# Mutating a helical minibinder against a CheW-like domain

The surface this binder covers is a largely hydrophobic patch of strands and loops, with short helical stretches and several acidic side chains along one side. It belongs to a CheW-like domain-containing protein from Gammaproteobacteria. The 69-residue minibinder lays its first two helices across the patch, while its third makes no lasting contact.

Target sequence: MSNSSEELYSLLVPIAGARLIVPRVCVAEVTGLGQLHLTEYGPEWLTGSVGWKGREVPLLSFEAVCGNETPDIVSRTRAVIFHGSHPQGGAFFAILSQGLPQLVRINREVVGPDESRDWPADAPILCRIRMVNEYPLVPDLQRLEEMLAMALNHGV

Starting binder: MTEEERIRQFFRNAQIIFILLLFGWDVAAKAMKRRRRRRGEEDEEEDEEELEEIFEEFEELFLEDDERR

Every structure and outcome here is computed by a predictive model, and none has been checked by experiment. Mutations are always in the binder, and the residues they are said to touch are the target's. Each mutant is built on, and compared with, the best design so far, called the template.

1. Phe18Ile + Arg34Ile. Phe18, in the binder's first helix, rests against target Leu8, Ser10, Pro23 and Ile106. Arg34, in the second, lies on Trp119 and hydrogen bonds to the Leu126 backbone. Predicted affinity is far lower, and the model cannot place the binder reliably. Isoleucine probably fills less of the hydrophobic site than a ring does, and it cannot make arginine's hydrogen bond, but the two effects are not separable.

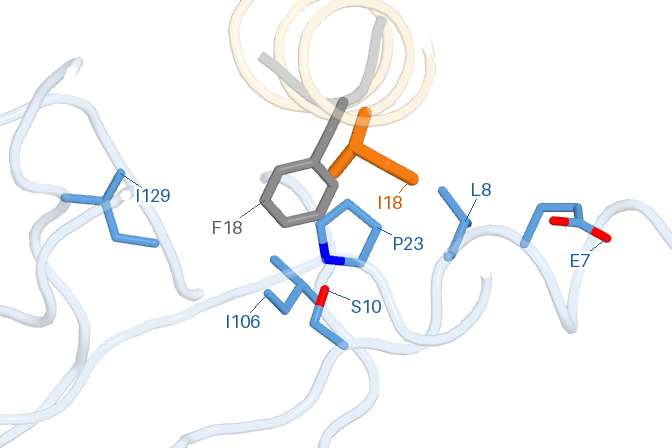
Phe18Ile near target Leu8, Ser10, Pro23 and Ile106, with the old side chain in gray, the new one in orange and target residues in blue. Throughout, dashed lines are the polar contacts of just the one model drawn; only those that persist from model to model count as bonds in the text.

2. Arg8Glu + Phe18Ala + Leu22Ile. Binder Arg8 touches Ser85 and hydrogen bonds to the His86 backbone, while Phe18 and Leu22 share target Leu8 and Ile106. This mutant is a much poorer predicted binder, with no trustworthy binding mode. Alanine likely leaves a cavity, isoleucine reshapes the neighboring contact, and glutamate cannot donate a hydrogen bond to a backbone carbonyl. Any of these could contribute.

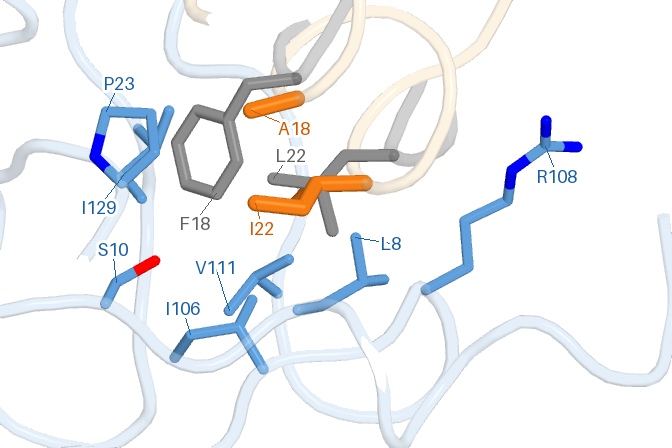
Leu22Ile and Phe18Ala beside target Leu8, Ser10, Pro23 and Ile106.

3. Phe18Trp + Arg69Gln. Phe18 sits among target Leu8, Ser10, Pro23 and Ile106, and Arg69, the binder's last residue, is off the interface. The pair is computed to be favorable and becomes the template. Trp18 gives up Ile106 but keeps the other partners, reaches Ile21, Val22, Ile129 and Val138, and hydrogen bonds to Ser10. The indole seems to suit a roomy hydrophobic pocket containing a hydroxyl. That is the likelier source of the gain, although it is not tested alone.

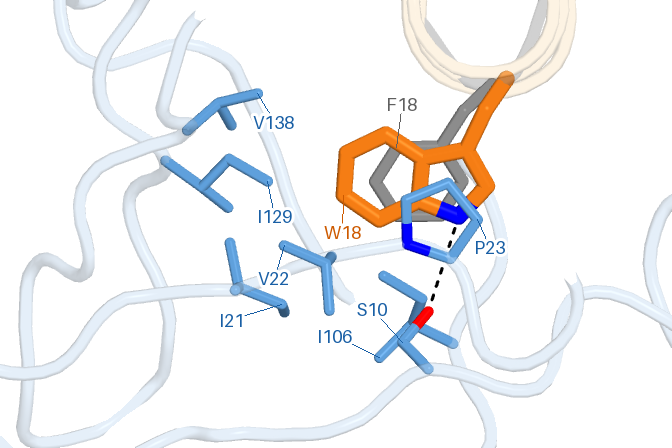
Phe18Trp among target Ser10, Ile21, Val22, Pro23, Ile129 and Val138.

4. Phe23Leu + Arg34Ala. Phe23, in the loop after the binder's first helix, covers Val111, Gly112, Pro113 and Ile129. Arg34 engages Trp119 and the Leu126 backbone. The combination is predicted to be neutral, so the template stays. Leu23 retains only Ile129, and Ala34 no longer reaches the target. Either these contacts are worth little or the mutations offset each other.

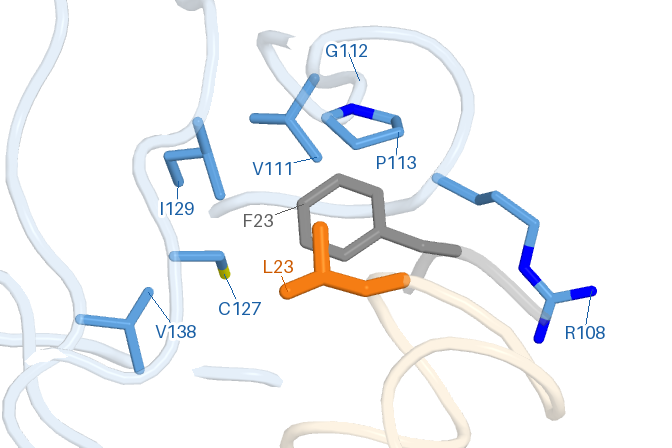
Phe23Leu with target Val111, Gly112, Pro113 and Ile129.

5. Ile16Val + Arg35Tyr. Binder Ile16 only grazes Leu126, whereas Arg35 forms a salt bridge with Asp140 and a hydrogen bond to Gln142. Predicted affinity is about the same, and neither mutation is kept. Both new side chains are out of contact, and the binder settles differently, with its Gln15 now hydrogen bonding to target Ser85. Such adjustments may make up for the missing salt bridge.

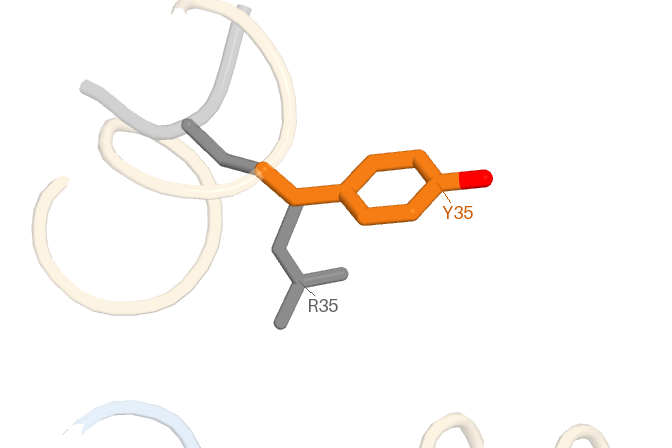
Arg35Tyr, with the old binder laid onto the new pose and no target residue close enough to be drawn.

6. Gln15Lys + Leu21Val + Phe23Tyr. Binder Gln15 nestles against Pro23, Leu126 and Leu141 and hydrogen bonds to the backbones of Pro139 and Leu141. Leu21 touches target Leu8, and Phe23 covers Val111 through Pro113 and Ile129. The mutant is far inferior by the score, and its docking is too uncertain to interpret. Lysine is a plausible culprit, since it brings a charge into hydrophobic surroundings and cannot accept a hydrogen bond, but the other mutations may also matter.

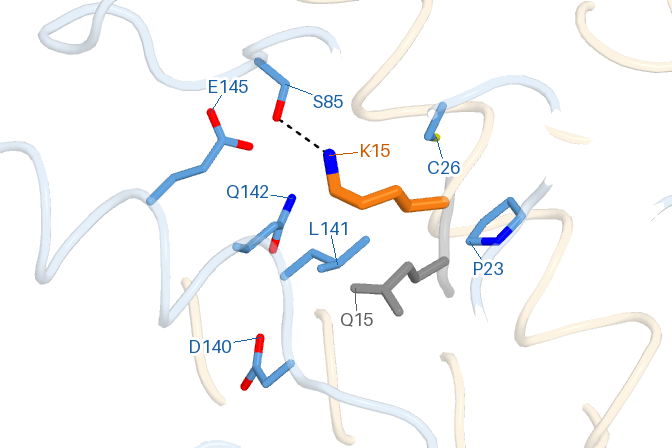
Gln15Lys near target Pro23, Cys26, Asp140, Leu141 and Gln142.

7. Arg8Trp + Leu20Met. In this template, binder Arg8 touches Ser85 and hydrogen bonds to the backbones of His86 and Gly89. Leu20 just brushes Arg108. The pair is predicted to be deleterious. Trp8 leans on Pro87 without those hydrogen bonds, and Met20 makes no lasting contact. The target's loop probably prefers a flexible hydrogen bond donor to a bulky ring.

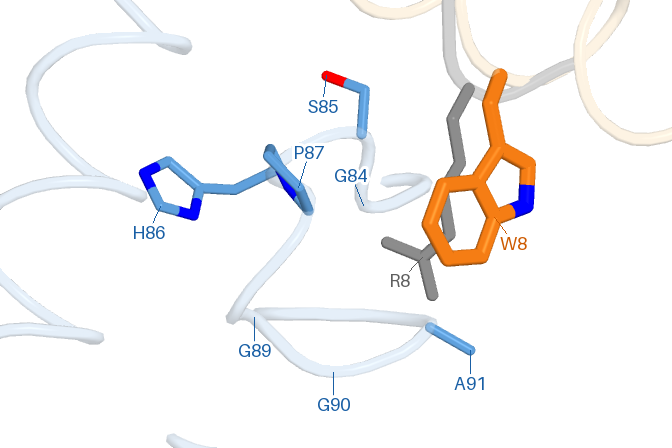
Arg8Trp beside target Ser85, His86, Pro87 and Gly89.

8. Leu21Phe + Ala31Gly + Arg39Glu. Binder Leu21 meets target Leu8, Ala31 sits on Leu126, and Arg39 pairs with Glu146. By the score, the mutant is level with the template, which is retained. The binder moves somewhat, Phe21 adds a contact with Glu6, Gly31 hardly reaches Leu126, and Glu39 has no partner. Since even a charge reversal is tolerated here, the Glu146 salt bridge appears dispensable.

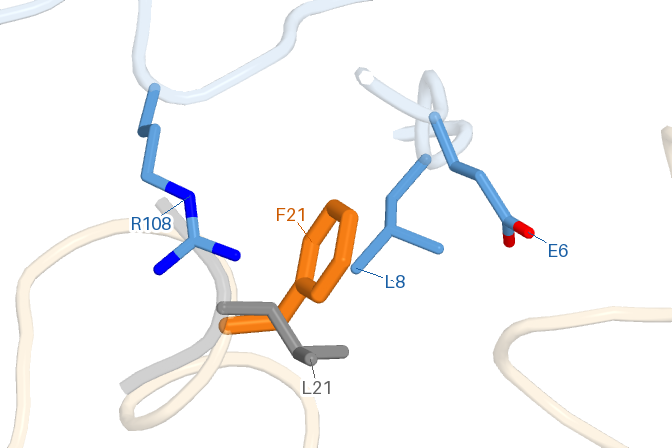
Leu21Phe next to target Glu6, Leu8 and Arg108.

9. Phe23Leu + Ala29Leu. Binder Phe23 spans Val111, Gly112, Pro113 and Ile129, while Ala29, in the second helix, has no target partner. The result is a better predicted binder, and both mutations enter the template. Leu23 holds Gly112, Pro113 and Ile129, and Leu29 stays off the target. The contacts do not explain the gain. Leucine may fit the loop better, a benefit perhaps masked by Arg34Ala in mutant 4, or Leu29 may steady the binder's fold.

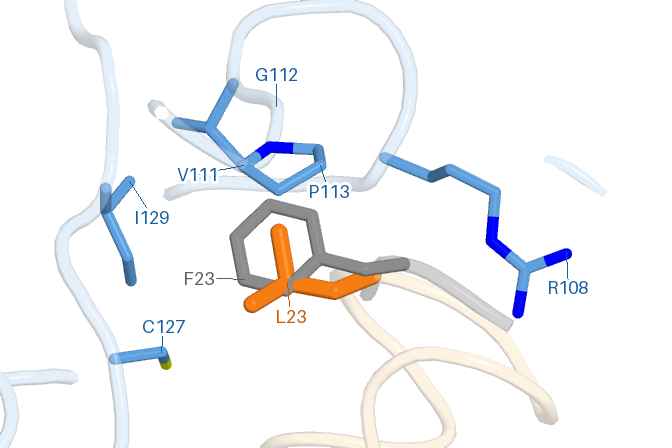
Phe23Leu against target Gly112, Pro113 and Ile129.

10. Leu21Glu + Leu23Phe. Leu21 touches target Leu8 and hydrogen bonds to Arg108 through its own backbone. Leu23 lies over Gly112, Pro113 and Ile129. Predicted affinity is lower. Glu21 keeps the backbone bond but loses Leu8, while Phe23 regains Val111, and binder Ala31 parts from Leu126. The cost could come from removing a hydrophobic contact, from restoring the ring, or from both.

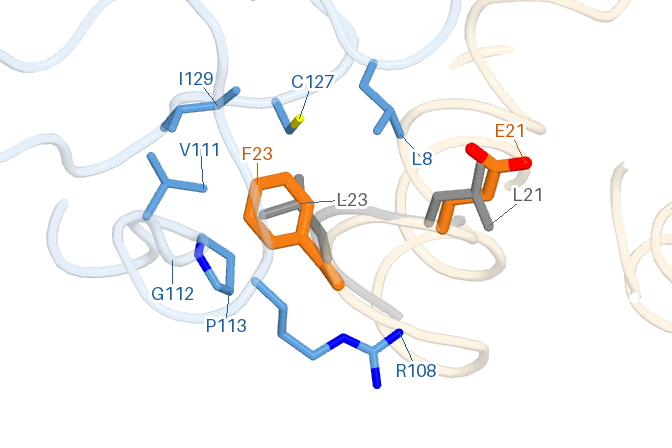
Leu23Phe and Leu21Glu with target Leu8, Arg108, Val111, Pro113 and Ile129.

11. Ala14Leu + Gln15Leu + Ile19Val. Binder Ala14 sits at the fringe of Pro23, Val25 and Cys26, Gln15 bonds to the Pro139 and Leu141 backbones, and Ile19 rests on Leu126. This set is computed to be unfavorable. Leu14 gains firmer contact with Val25 and Cys26, and Leu15 preserves glutamine's nonpolar contacts, but its hydrogen bonds are gone. Val19 loses Leu126, and binder Arg35 loses its salt bridge to Asp140. Extra hydrophobic surface apparently does not repay these losses.

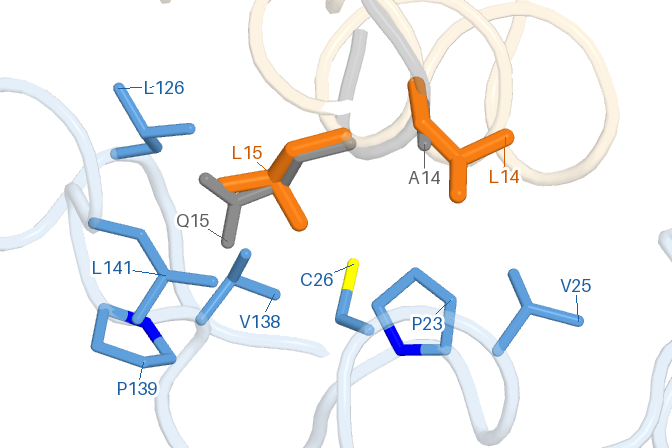
Gln15Leu and Ala14Leu near target Pro23, Val25, Cys26, Pro139 and Leu141.

12. Arg12Gln + Leu20His + Leu22Lys. Binder Arg12 touches Ser85 and Gln142, the Leu20 backbone bonds to Arg108, and Leu22 tucks against target Leu8, Ile106, Asn107 and Val111. The mutations are predicted to be strongly deleterious, leaving no reliable model of the complex. The leading suspect is Lys22, which would put a positive charge in a hydrophobic niche close to Arg108.

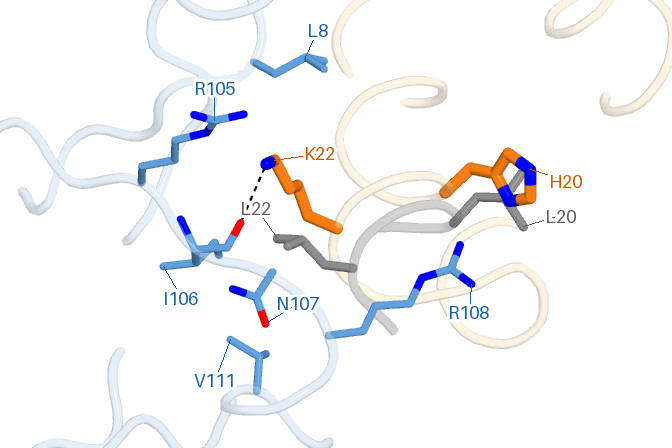
Leu22Lys and Leu20His beside target Leu8, Ile106, Asn107, Arg108 and Val111.

13. Trp18Phe + Arg34Lys. Binder Trp18 fills its pocket and bonds to Ser10, while Arg34 engages Trp119 and the Leu126 backbone. The mutant is inferior by the score. Phe18 recovers Ile106 but loses the hydrogen bond along with target Leu8, Val22, Ile129 and Val138. Lys34 merely touches Leu126. Together with mutant 3, this supports tryptophan at position 18, though the lysine may share responsibility.

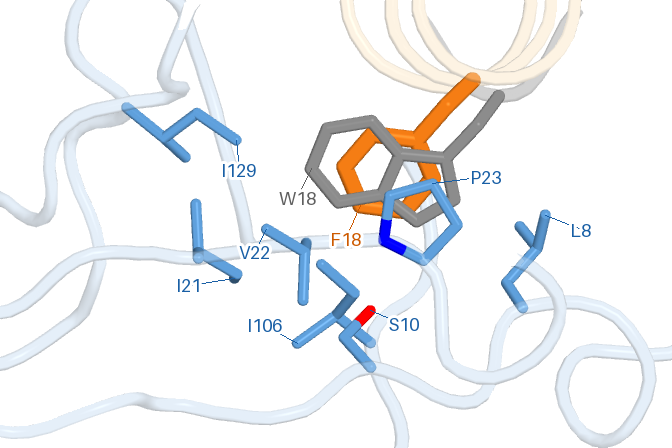
Trp18Phe among target Leu8, Ser10, Ile21, Val22, Pro23 and Ile106.

14. Gln15Ala + Ile19Val + Lys30Met. Binder Gln15 links to the Pro139 and Leu141 backbones, Ile19 contacts Leu126, and Lys30 forms a salt bridge with Glu115. This is a poorer predicted binder. All three replacements only skim the target, and the binder repositions, with its Trp18 leaving Ile129. Losing glutamine's hydrogen bonds is a likely cause, but Ile19Val is present both here and in mutant 11 and cannot be ruled out.

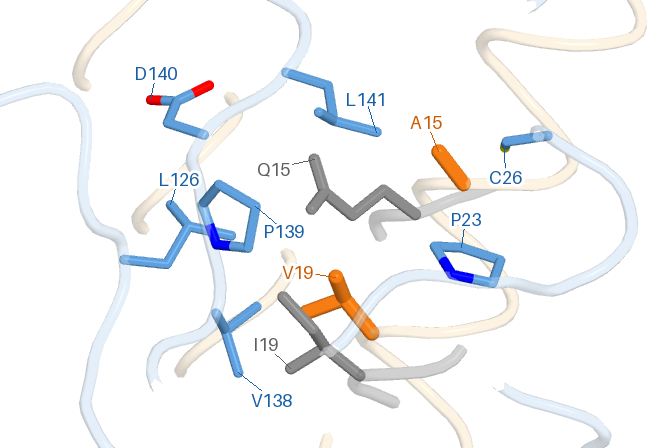
Gln15Ala and Ile19Val near target Pro23, Cys26, Leu126, Pro139 and Leu141.

15. Phe11Leu + Leu21Met. Binder Phe11 leans on His83, and Leu21 touches target Leu8 while its backbone bonds to Arg108. Predicted affinity is essentially unchanged, and the template stands. Both new residues keep those contacts, although binder Arg8 loses its bond to His86. These sites seem to accept more than one hydrophobic shape.

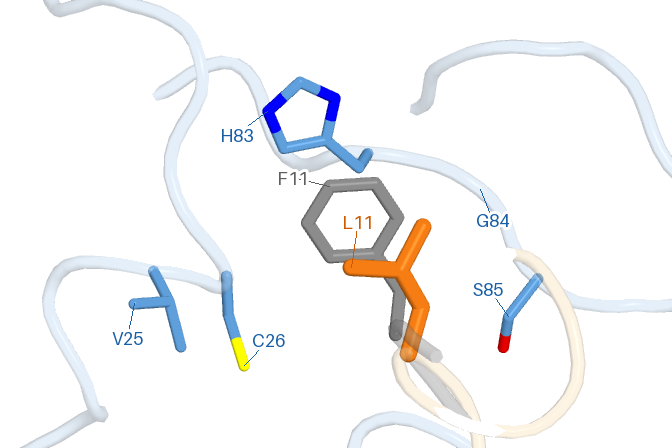
Phe11Leu with target Val25, Cys26, His83 and Ser85.

16. Phe11Leu + Leu21Met + Asp47Ala. Phe11 and Leu21 again start on target His83 and Leu8, and Asp47 lies in the binder's third helix, off the interface. The mutant is superior by the score, and all three mutations are carried forward. Leu11 and Met21 keep their partners, Ala47 touches nothing on the target, and binder Arg35 sits more snugly against Asp140. Comparison with mutant 15 points to Asp47Ala. Its effect is presumably indirect, as alanine favors helices and removes a charge from a very acidic stretch.

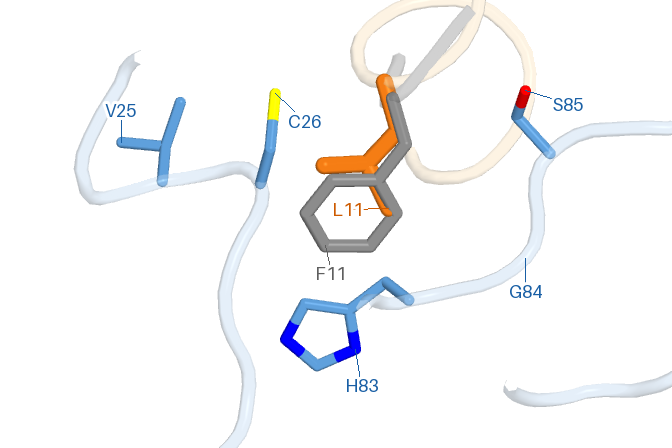
Phe11Leu, in the triple mutant, near target Val25, Cys26 and His83.

17. Ile17Leu + Glu57Thr + Asp65Ala. Ile17 is in the binder's first helix, the others are in its third, and none has a regular target partner. The set is computed to be neutral and is not adopted. The replacements also stay out of contact. Removing acidic residues from the third helix thus does not appear to be a general route to higher predicted affinity.

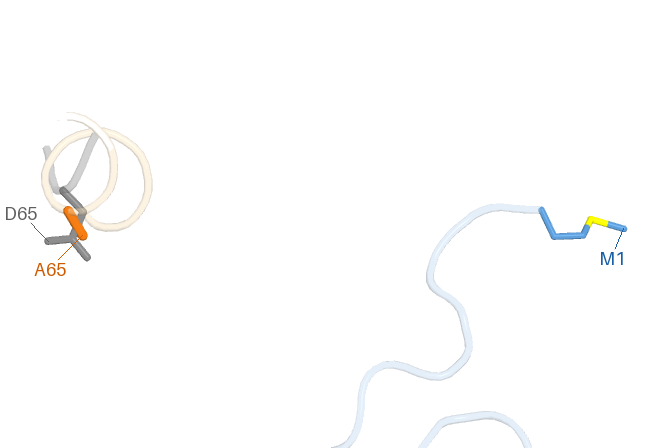
Asp65Ala with target Met1.

18. Ile17Leu + Leu61Ser. Neither binder residue, in the first and third helices respectively, engages the target. The mutant is neither a better nor a poorer predicted binder, so the template is unchanged. Leu17 and Ser61 remain off the interface, which probably explains their lack of effect.

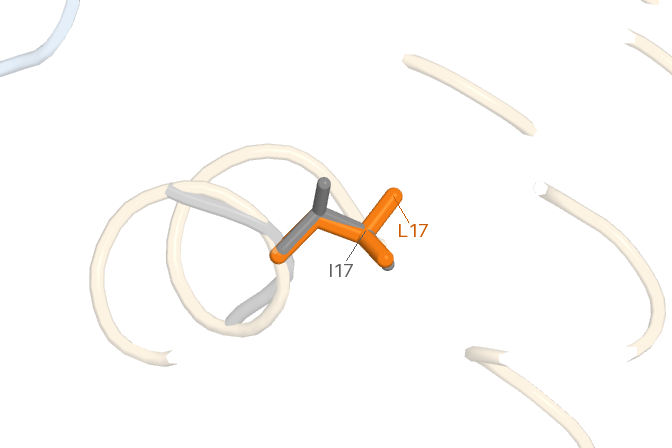
Ile17Leu, with no target residue close enough to be drawn.

The best design overall is mutant 16, which differs from the start by Phe11Leu + Phe18Trp + Leu21Met + Phe23Leu + Ala29Leu + Asp47Ala + Arg69Gln. It is a far better predicted binder than the starting design, and its interface is modelled with confidence.

Final binder: MTEEERIRQFLRNAQIIWILMLLGWDVALKAMKRRRRRRGEEDEEEAEEELEEIFEEFEELFLEDDERQ

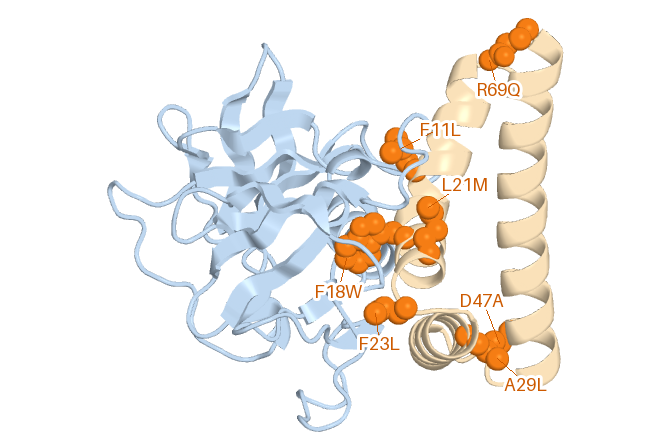
The whole final complex, with the target in pale blue, the binder in pale orange and the side chains that differ from the start as orange spheres.

What does this target want? Because every mutant combines changes, the preferences are inferences, but the predictions favor an interface centered on the binder's first helix. Position 18 does best with tryptophan, which fills the pocket around target Ile21, Pro23, Ile129 and Val138 and bonds to Ser10. Position 15 favors glutamine for the Pro139 and Leu141 backbones, and position 8 favors arginine for the loop around His86.

Around these, the predictions favor hydrophobic side chains: leucine at binder position 22 against Ile106 and Val111, isoleucine at 19 against Leu126, and leucine at 23 over Pro113. Positions 11 and 21 tolerate several hydrophobic shapes. The second helix's arginines at 34, 35 and 39 make polar contacts, yet each is replaced in some mutant at no net predicted cost. Off the interface, alanine at 47 is favored.

The changes to avoid, going by the predictions, are a smaller side chain at binder position 18, loss of the hydrogen bonding groups at 8 or 15, and a charge at 15, 21 or 22.